Target, a DNA-packaging protein from Paenibacillaceae: MLDELKEYLRLDMDETGEDTFLSSLIIAAKSYIKTATGKEVDELNSLHKLALFMLCTHWYENRNTVIIGQPSKTLEYSLQSIMFQIEWSDTV

Starting antibody Fv: VH: QVQLVQSGAEVKKPGSSVKVSCKASGYTFTDHEMHWVRQAPGQGLEWIGVIHPGLGETAYNQKFKGRATITADKSTSTAYMELSSLRSEDTAVYYCARDYGGGSIPLRYFDVWGQGTLVTVSS VL: QIQLTQSPSSLSASVGDRVTITCSASSSVDYLYWYQQKPGKAPKAWIYKTSTLVSGVPSRFSGSGSGTDYTLTISSLQPEDFATYYCQQHDDGSVTFGGGTKVEIK

Backbone model:
Amino acid sequence: MLDELKEYLRLDMDETGEDTFLSSLIIAAKSYIKTATGKEVDELNSLHKLALFMLCTHWYENRNTVIIGQPSKTLEYSLQSIMFQIEWSDTV
Amino acid sequence: QVQLVQSGAEVKKPGSSVKVSCKASGYTFTDHEMHWVRQAPGQGLEWIGVIHPGLGETAYNQKFKGRATITADKSTSTAYMELSSLRSEDTAVYYCARDYGGGSIPLRYFDVWGQGTLVTVSS
Amino acid sequence: QIQLTQSPSSLSASVGDRVTITCSASSSVDYLYWYQQKPGKAPKAWIYKTSTLVSGVPSRFSGSGSGTDYTLTISSLQPEDFATYYCQQHDDGSVTFGGGTKVEIK
Repeated sequence: MLDELKEYLRLDMDETGEDTFLSSLIIAAKSYIKTATGKEVDELNSLHKLALFMLCTHWYENRNTVIIGQPSKTLEYSLQSIMFQIEWSDTV
Repeated sequence: QVQLVQSGAEVKKPGSSVKVSCKASGYTFTDHEMHWVRQAPGQGLEWIGVIHPGLGETAYNQKFKGRATITADKSTSTAYMELSSLRSEDTAVYYCARDYGGGSIPLRYFDVWGQGTLVTVSS
Repeated sequence: QIQLTQSPSSLSASVGDRVTITCSASSSVDYLYWYQQKPGKAPKAWIYKTSTLVSGVPSRFSGSGSGTDYTLTISSLQPEDFATYYCQQHDDGSVTFGGGTKVEIK
């Protein structure tokens, strides 16, 4: 998961200075998605992973203006649509 | 101050349609998902479906798929539920309910309910 | 679709009694929600995330459970507590409610 997030963010795979922070974003994103949708993140589900990466990206890029793990009114509509689909899907 | 005010009671014949409205006030309409739930006389609660008012996206209880249509008008902060091909077993009180934790808010429960709309289906 | 079975369907108890209502799910859920409904009124949110009281709910109410088995408990029943209580889940891409438990005083 961590390496996939670094790839999504277009980070250098050899640079490990932010690994602890990125790992904490993954944990926070899993908790947020679980609370908001009622679904555990399935790392084999590409829609779940996309939501996780988009949420982590939101916090990573906006860490000076948003509080990690808390609701934000600035979430992109595309992420809101994905979250809605995760919430109301009966496929895991 | 948060309110959901529904349209009035309706009497319908079998085979017709009904459209119930739910006007929201006191909050940002597009920030919360809106649900429709019904209760037949003397019976429990039955979920019909949900809409994301900002996106217009919907999901339905499979039982009502093909008969129920949930819509929202952002300009009037009003949600609608239309039920077609009405039968006598569709006689119920229909509620709209706000989902506190829907969308981007990670808390989930129906915190505000409309007053209910009685729909009676009889020949 | 996850089915919720409430027990008992109704009960009568005296003021001051401890009352326990159960909700059993047909498969595991992560969180359970409770609603109170009085006759002629819309339901009110009562307990969310299994055990967290909605603001304004008296502390004599509690919720507990995990997996498939959940409870709502009233530690000392009061006259204003007569109502029907419904459990609710949404873990399976739908919302289902229990059949309700009617609590009657005396």

Antibody residues carry the prefix H: (heavy chain) or L: (light chain), and target residues carry none. Numbering is sequential along each chain and follows no antibody scheme. All structures were predicted, and each effect reflects a model's rating of the interface, not a measurement.

The site comprised two helical segments, Tyr32 to Thr37 and Tyr77 to Trp88, and their neighbouring loops. In the starting complex, CDR-H2 lay along Tyr77, Gln80, Ser81 and Phe84, while residues of both chains surrounded Trp88. CDR-H3 reached Tyr32, Ala36 and Pro71. Salt bridges joined H:Arg108 to Glu87 and L:Asp30 to Lys34.

## Mutant 1

Swapping L:aspartate 92 to serine left the design level with the parent sequence, the best so far, which was retained. Both residues only grazed the target near Lys39, suggesting that the charge at this CDR-L3 position contributed little.

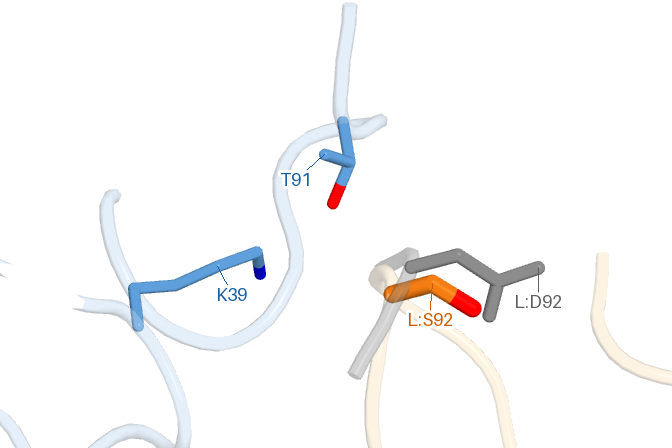
L:aspartate 92 to serine near Lys39 and Thr91, with the old side chain gray, the new one orange and target residues blue. These views use one predicted model apiece and draw its polar contacts as dashes; the text goes by what most predictions agree on, which may be fewer bonds.

## Mutant 2

H:arginine 108 to isoleucine underperformed in silico and was discarded. This CDR-H3 arginine had paired with Glu87 and hydrogen-bonded to the Ala36 backbone. Isoleucine, capable of neither, rested against Trp88 instead, and H:Ser104 lost its backbone bond to Tyr32. The new nonpolar contact apparently could not repay these polar losses.

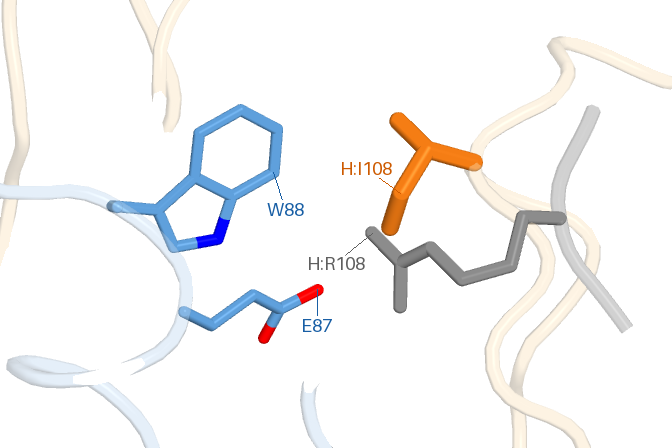
H:arginine 108 to isoleucine with Glu87 and Trp88, the old binder superposed on the new pose.

## Mutant 3

Together, H:leucine 55 to histidine, H:alanine 59 to isoleucine and L:aspartate 30 to tyrosine scored far below the parent sequence and were dropped. In the parent, H:Leu55 had lain against Tyr77, Gln80 and Ser81, H:Ala59 had touched Trp88, and L:Asp30 had paired with Lys34. Crowding in CDR-H2 or loss of the CDR-L1 charge may have mattered, but the model could not place the mutant reliably, and no swap could be singled out.

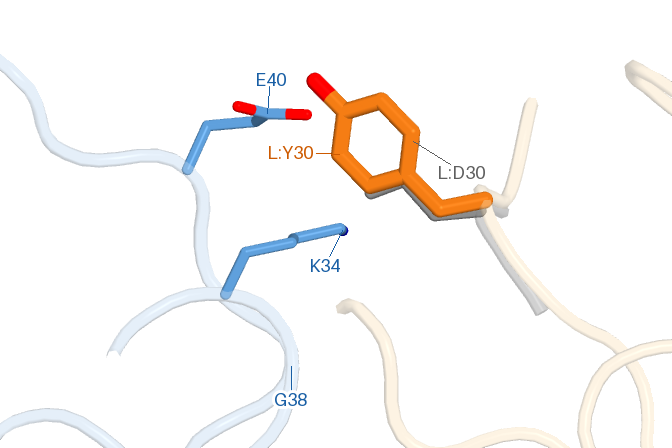
L:aspartate 30 to tyrosine with Lys34, Gly38 and Glu40, the mutant superposed on the parent's pose.

## Mutant 4

With H:histidine 52 to tyrosine, the antibody was less likely to bind, by the model, so histidine stayed. Tyrosine preserved this CDR-H2 position's hydrogen bond to Gln80 and contact with Phe84, and added packing against Gln80. The contacts did not explain the decline.

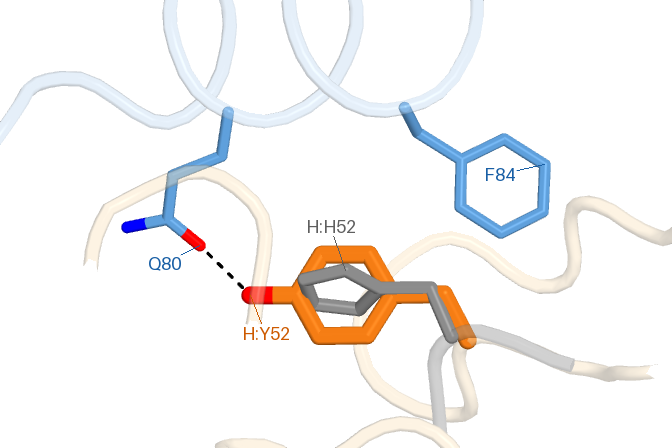
H:histidine 52 to tyrosine beside Gln80 and Phe84.

## Mutant 5

L:valine 95 to isoleucine made no appreciable difference and was not adopted. Both branched side chains met Trp88 from CDR-L3, so the extra carbon seemed tolerated but unnecessary.

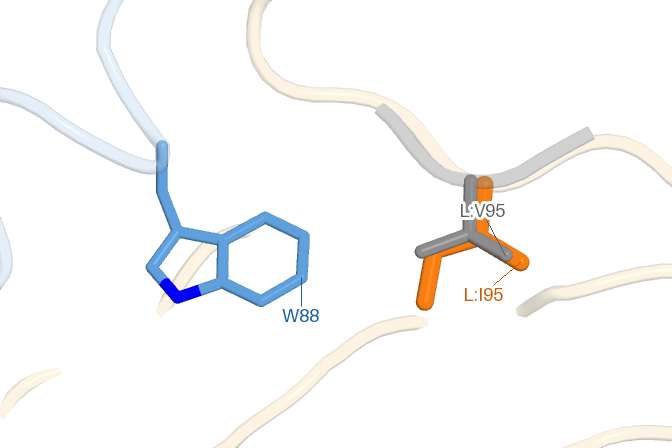
L:valine 95 to isoleucine beside Trp88.

## Mutant 6

H:histidine 35 to isoleucine outperformed the parent sequence in silico and was carried forward. Histidine had rested on Trp88 from CDR-H1, whereas isoleucine hardly reached it. However, L:His90 now contacted Trp88 and Glu87, hydrogen-bonding to the latter, while the H:Val50 contact with Phe84 and the H:His52 bond to Gln80 disappeared. The benefit may therefore have been indirect, with removal of the polar ring letting the light chain settle against the helix.

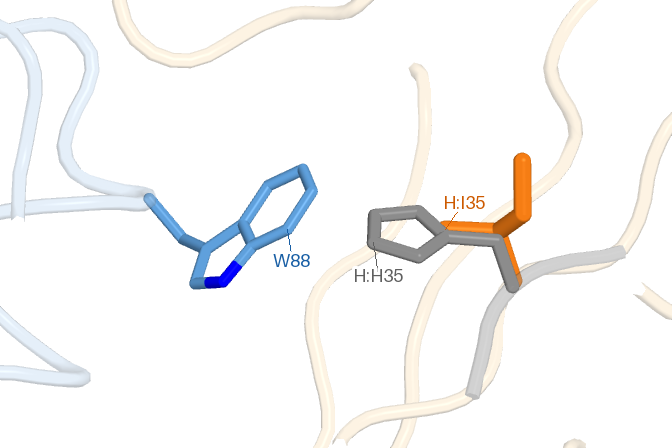
H:histidine 35 to isoleucine near Trp88.

## Mutant 7

H:leucine 55 to valine scored on a par with the new parent sequence, which was kept. The shorter side chain still covered Tyr77, Gln80 and Ser81, and H:Val50 and H:Ala59 gained contact with Phe84. Either aliphatic residue appeared adequate for this patch.

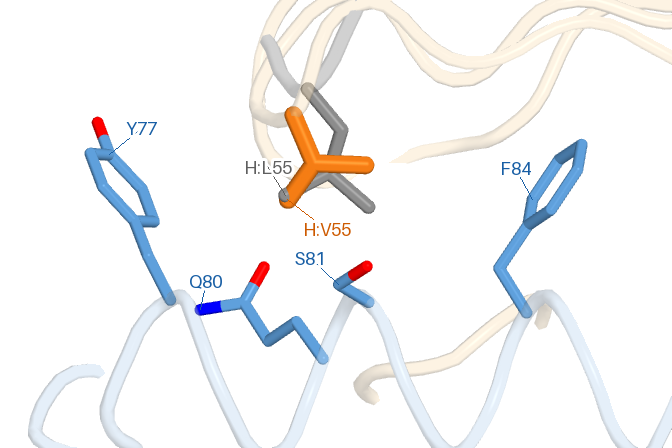
H:leucine 55 to valine with Tyr77, Gln80, Ser81 and Phe84.

## Mutant 8

Combining H:serine 104 to isoleucine, H:isoleucine 105 to valine and L:histidine 90 to serine had no net effect, and the parent sequence stood. In CDR-H3, H:Ile104 spread over Pro71, Ser72 and Lys73, and H:Val105 stayed on Pro71. H:Asp31 also gained a salt bridge to Lys73. Against this, L:Ser90 gave up Glu87 and Trp88, and H:Pro106 left Tyr32 and Pro71. Gains and losses may have cancelled.

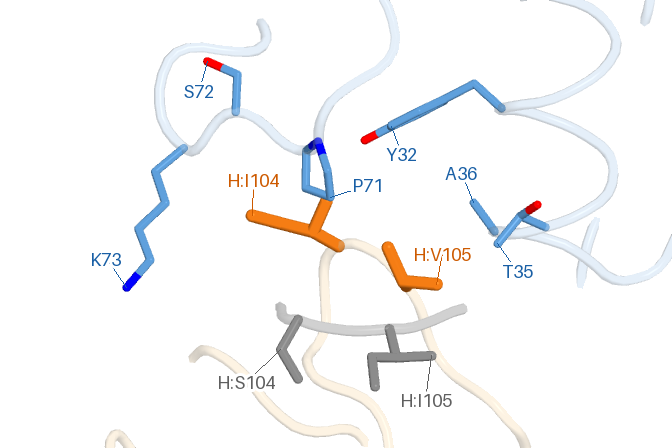
H:serine 104 to isoleucine and H:isoleucine 105 to valine with Tyr32, Pro71, Ser72 and Lys73, the old binder superposed on the new pose.

## Mutant 9

H:histidine 52 to valine, H:threonine 58 to isoleucine and L:histidine 90 to valine made binding far less likely, by the model, and were rejected. H:His52 had contacted Phe84, which H:Thr58 only skimmed, and L:His90 had engaged Glu87 and Trp88. Removing both rings may have undermined the hold on this helix, but no dependable arrangement was predicted to check this. Since mutant 8 had lost L:His90 without net cost, that histidine was not always essential.

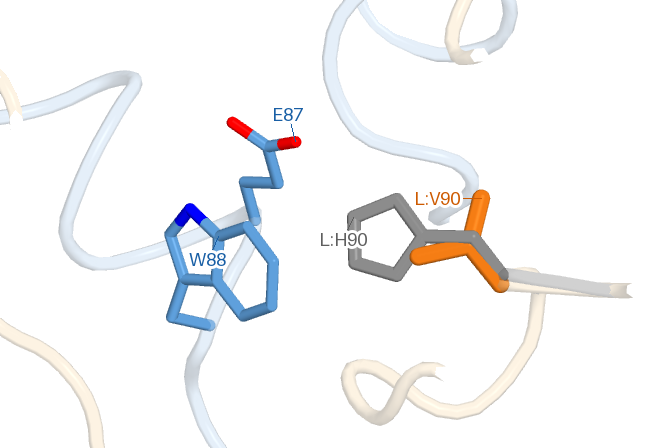
L:histidine 90 to valine with Glu87 and Trp88, the mutant superposed on the parent's pose.

## Mutant 10

A mutant carrying H:leucine 55 to asparagine, H:glutamate 57 to aspartate and L:tyrosine 31 to isoleucine scored below the parent sequence and was set aside. H:Asn55 scarcely reached the patch that leucine and valine had covered. H:Asp57 kept the hydrogen bond to Ser81 but no longer packed against it. In CDR-L1, L:Ile31 lost a marginal contact with Thr35. Looser CDR-H2 packing was a plausible cause, although the swaps were not separated.

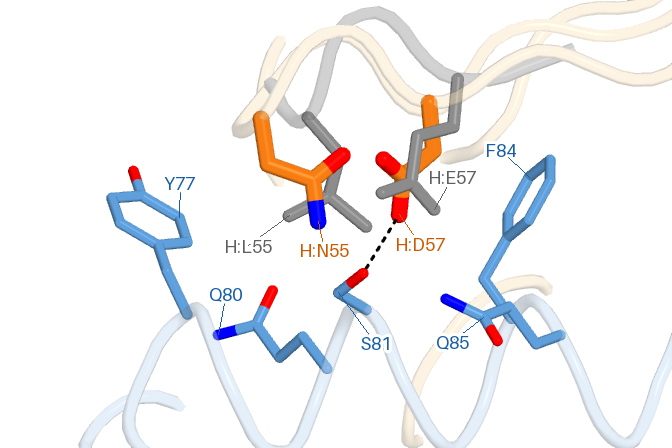
H:glutamate 57 to aspartate and H:leucine 55 to asparagine with Tyr77, Gln80, Ser81 and Phe84.

## Mutant 11

H:glutamate 33 to glutamine, H:glutamate 57 to leucine and L:histidine 90 to asparagine roughly matched the parent sequence and were not kept. In CDR-H1, H:Gln33 replaced a negative charge close to Glu87 with a hydrogen bond to it. H:Leu57 maintained packing but could not bond to Ser81, and L:Asn90 kept only faint contact with Glu87. These changes may have offset one another or each mattered little.

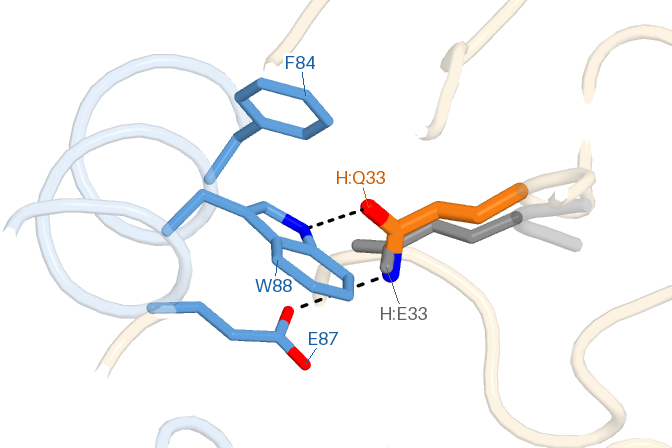
H:glutamate 33 to glutamine with Phe84, Glu87 and Trp88.

## Mutant 12

Alone, H:glutamate 33 to glutamine also scored about the same, leaving the parent sequence unchanged. The amide again bonded to Glu87 and Trp88, but H:Pro106 lost Tyr32 and Pro71, and L:Asp30 lost its packing against Lys34. Any relief of charge repulsion may have been spent on poorer fit elsewhere.

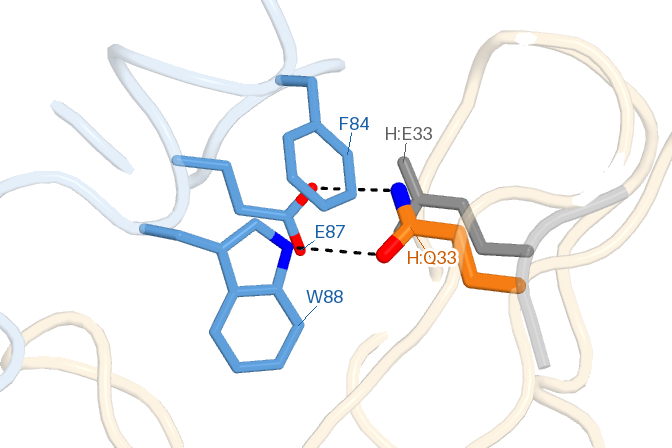
H:glutamate 33 to glutamine as a single swap, beside Phe84, Glu87 and Trp88.

## Mutant 13

L:aspartate 91 to glutamate scored above the parent sequence and was adopted. From CDR-L3, aspartate had only brushed Lys34, Gly38 and Lys39. Glutamate formed a salt bridge with Lys34 and lay against Gly38, while L:Gly93 gained a backbone hydrogen bond to Ser89. The additional methylene probably brought the same charge within reach of the lysine.

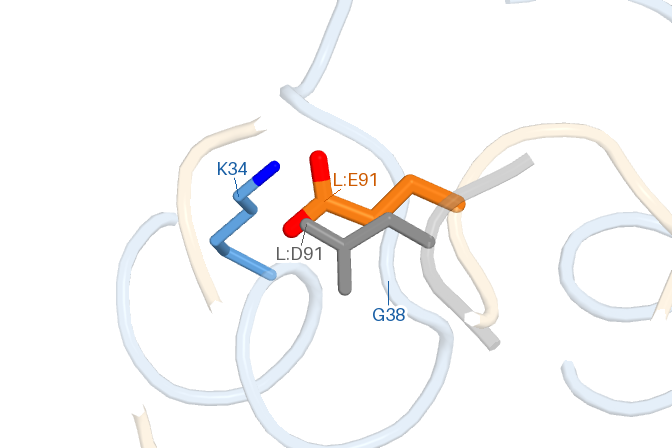
L:aspartate 91 to glutamate beside Lys34 and Gly38.

## Mutant 14

Changing L:glutamate 91 to serine underperformed in silico, and glutamate remained. With the short, neutral serine, Lys34 lost its salt bridges to both this position and L:Asp30, and the backbone bond to Ser89 vanished. Taken with the aspartate result, this suggested that the position needed both charge and length.

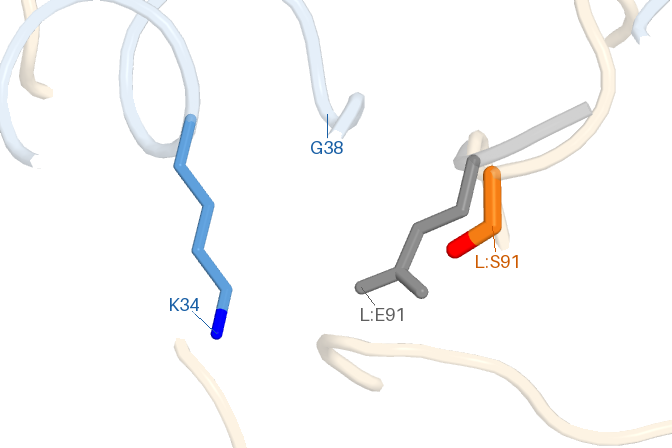
L:glutamate 91 to serine beside Lys34 and Gly38.

## Mutant 15

H:glutamate 57 to leucine, H:serine 104 to proline and L:glutamate 91 to aspartate jointly scored below the parent sequence and were discarded. Each removed a polar link: the hydrogen bond to Ser81, the backbone bond to Tyr32 and the salt bridge to Lys34, respectively. Reversing mutant 13 probably contributed. Proline, which restricts the backbone and lacks an amide hydrogen, may have added to the cost.

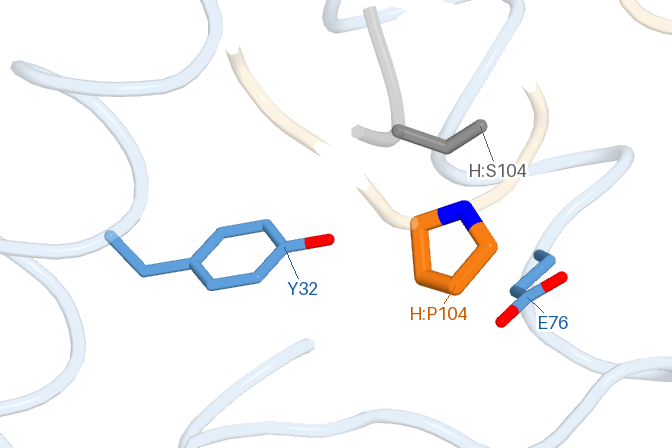
H:serine 104 to proline with Tyr32 and Glu76, the old binder superposed on the new pose.

## Mutant 16

After H:glutamate 33 to aspartate, H:leucine 107 to glycine and L:aspartate 92 to serine, the model rated binding less likely, and none was retained. H:Asp33 remained a like charge near Glu87 while losing the hydrogen bond that glutamate had made to Trp88. H:Gly107, like leucine, only skimmed Thr35, but may have loosened CDR-H3. The light-chain swap had been neutral in mutant 1, making the heavy-chain pair the likelier cause.

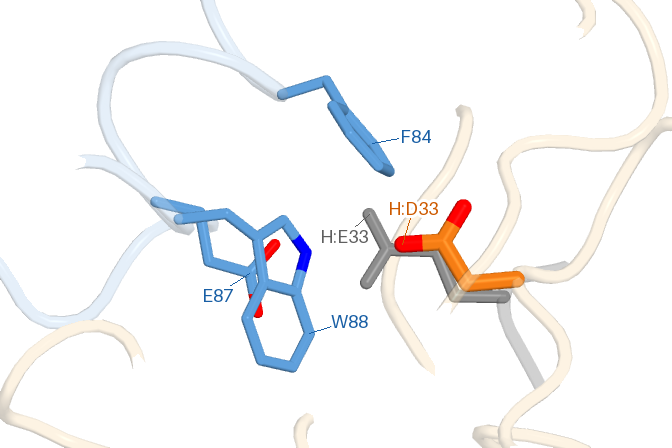
H:glutamate 33 to aspartate with Phe84, Glu87 and Trp88.

## Mutant 17

H:glutamate 33 to glutamine, H:tyrosine 100 to serine and H:glycine 103 to tyrosine outperformed the parent sequence in silico and were all kept. In CDR-H3, glycine had made only glancing contacts. H:Tyr103 packed against Gln80, Met83 and Phe84, hydrogen-bonded to Glu87 and the Phe84 backbone, and bonded to Tyr32 through its own backbone. H:Gln33 again bonded to Glu87, and H:Ser104 gained bonds to the Ser72 backbone. Neither H:Tyr100 nor H:Ser100 made sustained target contact.

The new tyrosine, offering a ring to the nonpolar surface and a hydroxyl to its polar rim, was the most plausible contributor. It was never tested alone, however, so the gain belonged to the combination.

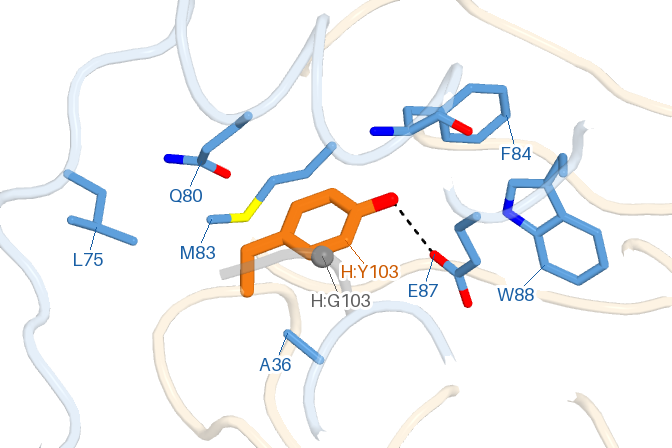
H:glycine 103 to tyrosine among Ala36, Leu75, Gln80, Met83, Phe84, Glu87 and Trp88.

## Final design and target preferences

Mutant 17 was the best design overall: VH: QVQLVQSGAEVKKPGSSVKVSCKASGYTFTDHQMIWVRQAPGQGLEWIGVIHPGLGETAYNQKFKGRATITADKSTSTAYMELSSLRSEDTAVYYCARDSGGYSIPLRYFDVWGQGTLVTVSS VL: QIQLTQSPSSLSASVGDRVTITCSASSSVDYLYWYQQKPGKAPKAWIYKTSTLVSGVPSRFSGSGSGTDYTLTISSLQPEDFATYYCQQHEDGSVTFGGGTKVEIK

It scored far above the starting antibody and had a confidently predicted interface. It differed from the start by H:Gln33, H:Ile35, H:Ser100, H:Tyr103 and L:Glu91.

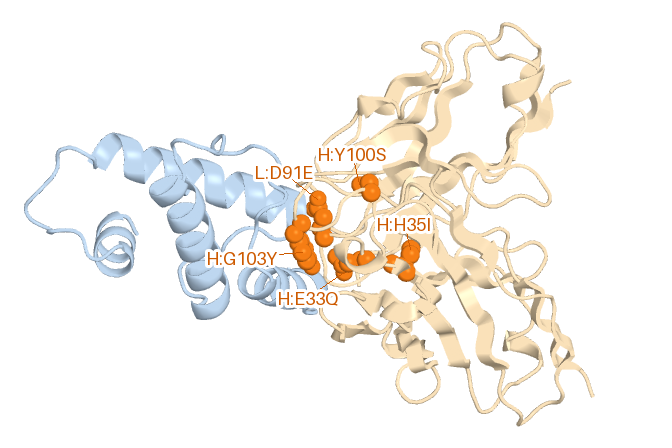
The final complex, with the target pale blue, the antibody pale orange and side chains differing from the start as orange spheres.

The predictions favored nonpolar and aromatic cover along the helix bearing Phe84 and Trp88. H:Val50, H:His52, H:Ala59 and H:Tyr103 met Phe84, while H:Trp47, L:His90 and L:Val95 helped enclose Trp88. An aliphatic residue, H:Leu55 or valine, suited the Tyr77 end, and H:Ile35 was preferred to histidine despite little direct contact.

They also favored partners for the target's charges: H:Arg108 and hydrogen-bond donors around Glu87, and the long acidic L:Glu91, supported by L:Asp30, at Lys34. The model disfavored isoleucine in place of H:Arg108, tyrosine in place of H:His52, and aspartate or serine in place of L:Glu91. Its largest penalties fell on combinations that altered CDR-H2 while also removing a light-chain partner of Lys34 or Glu87.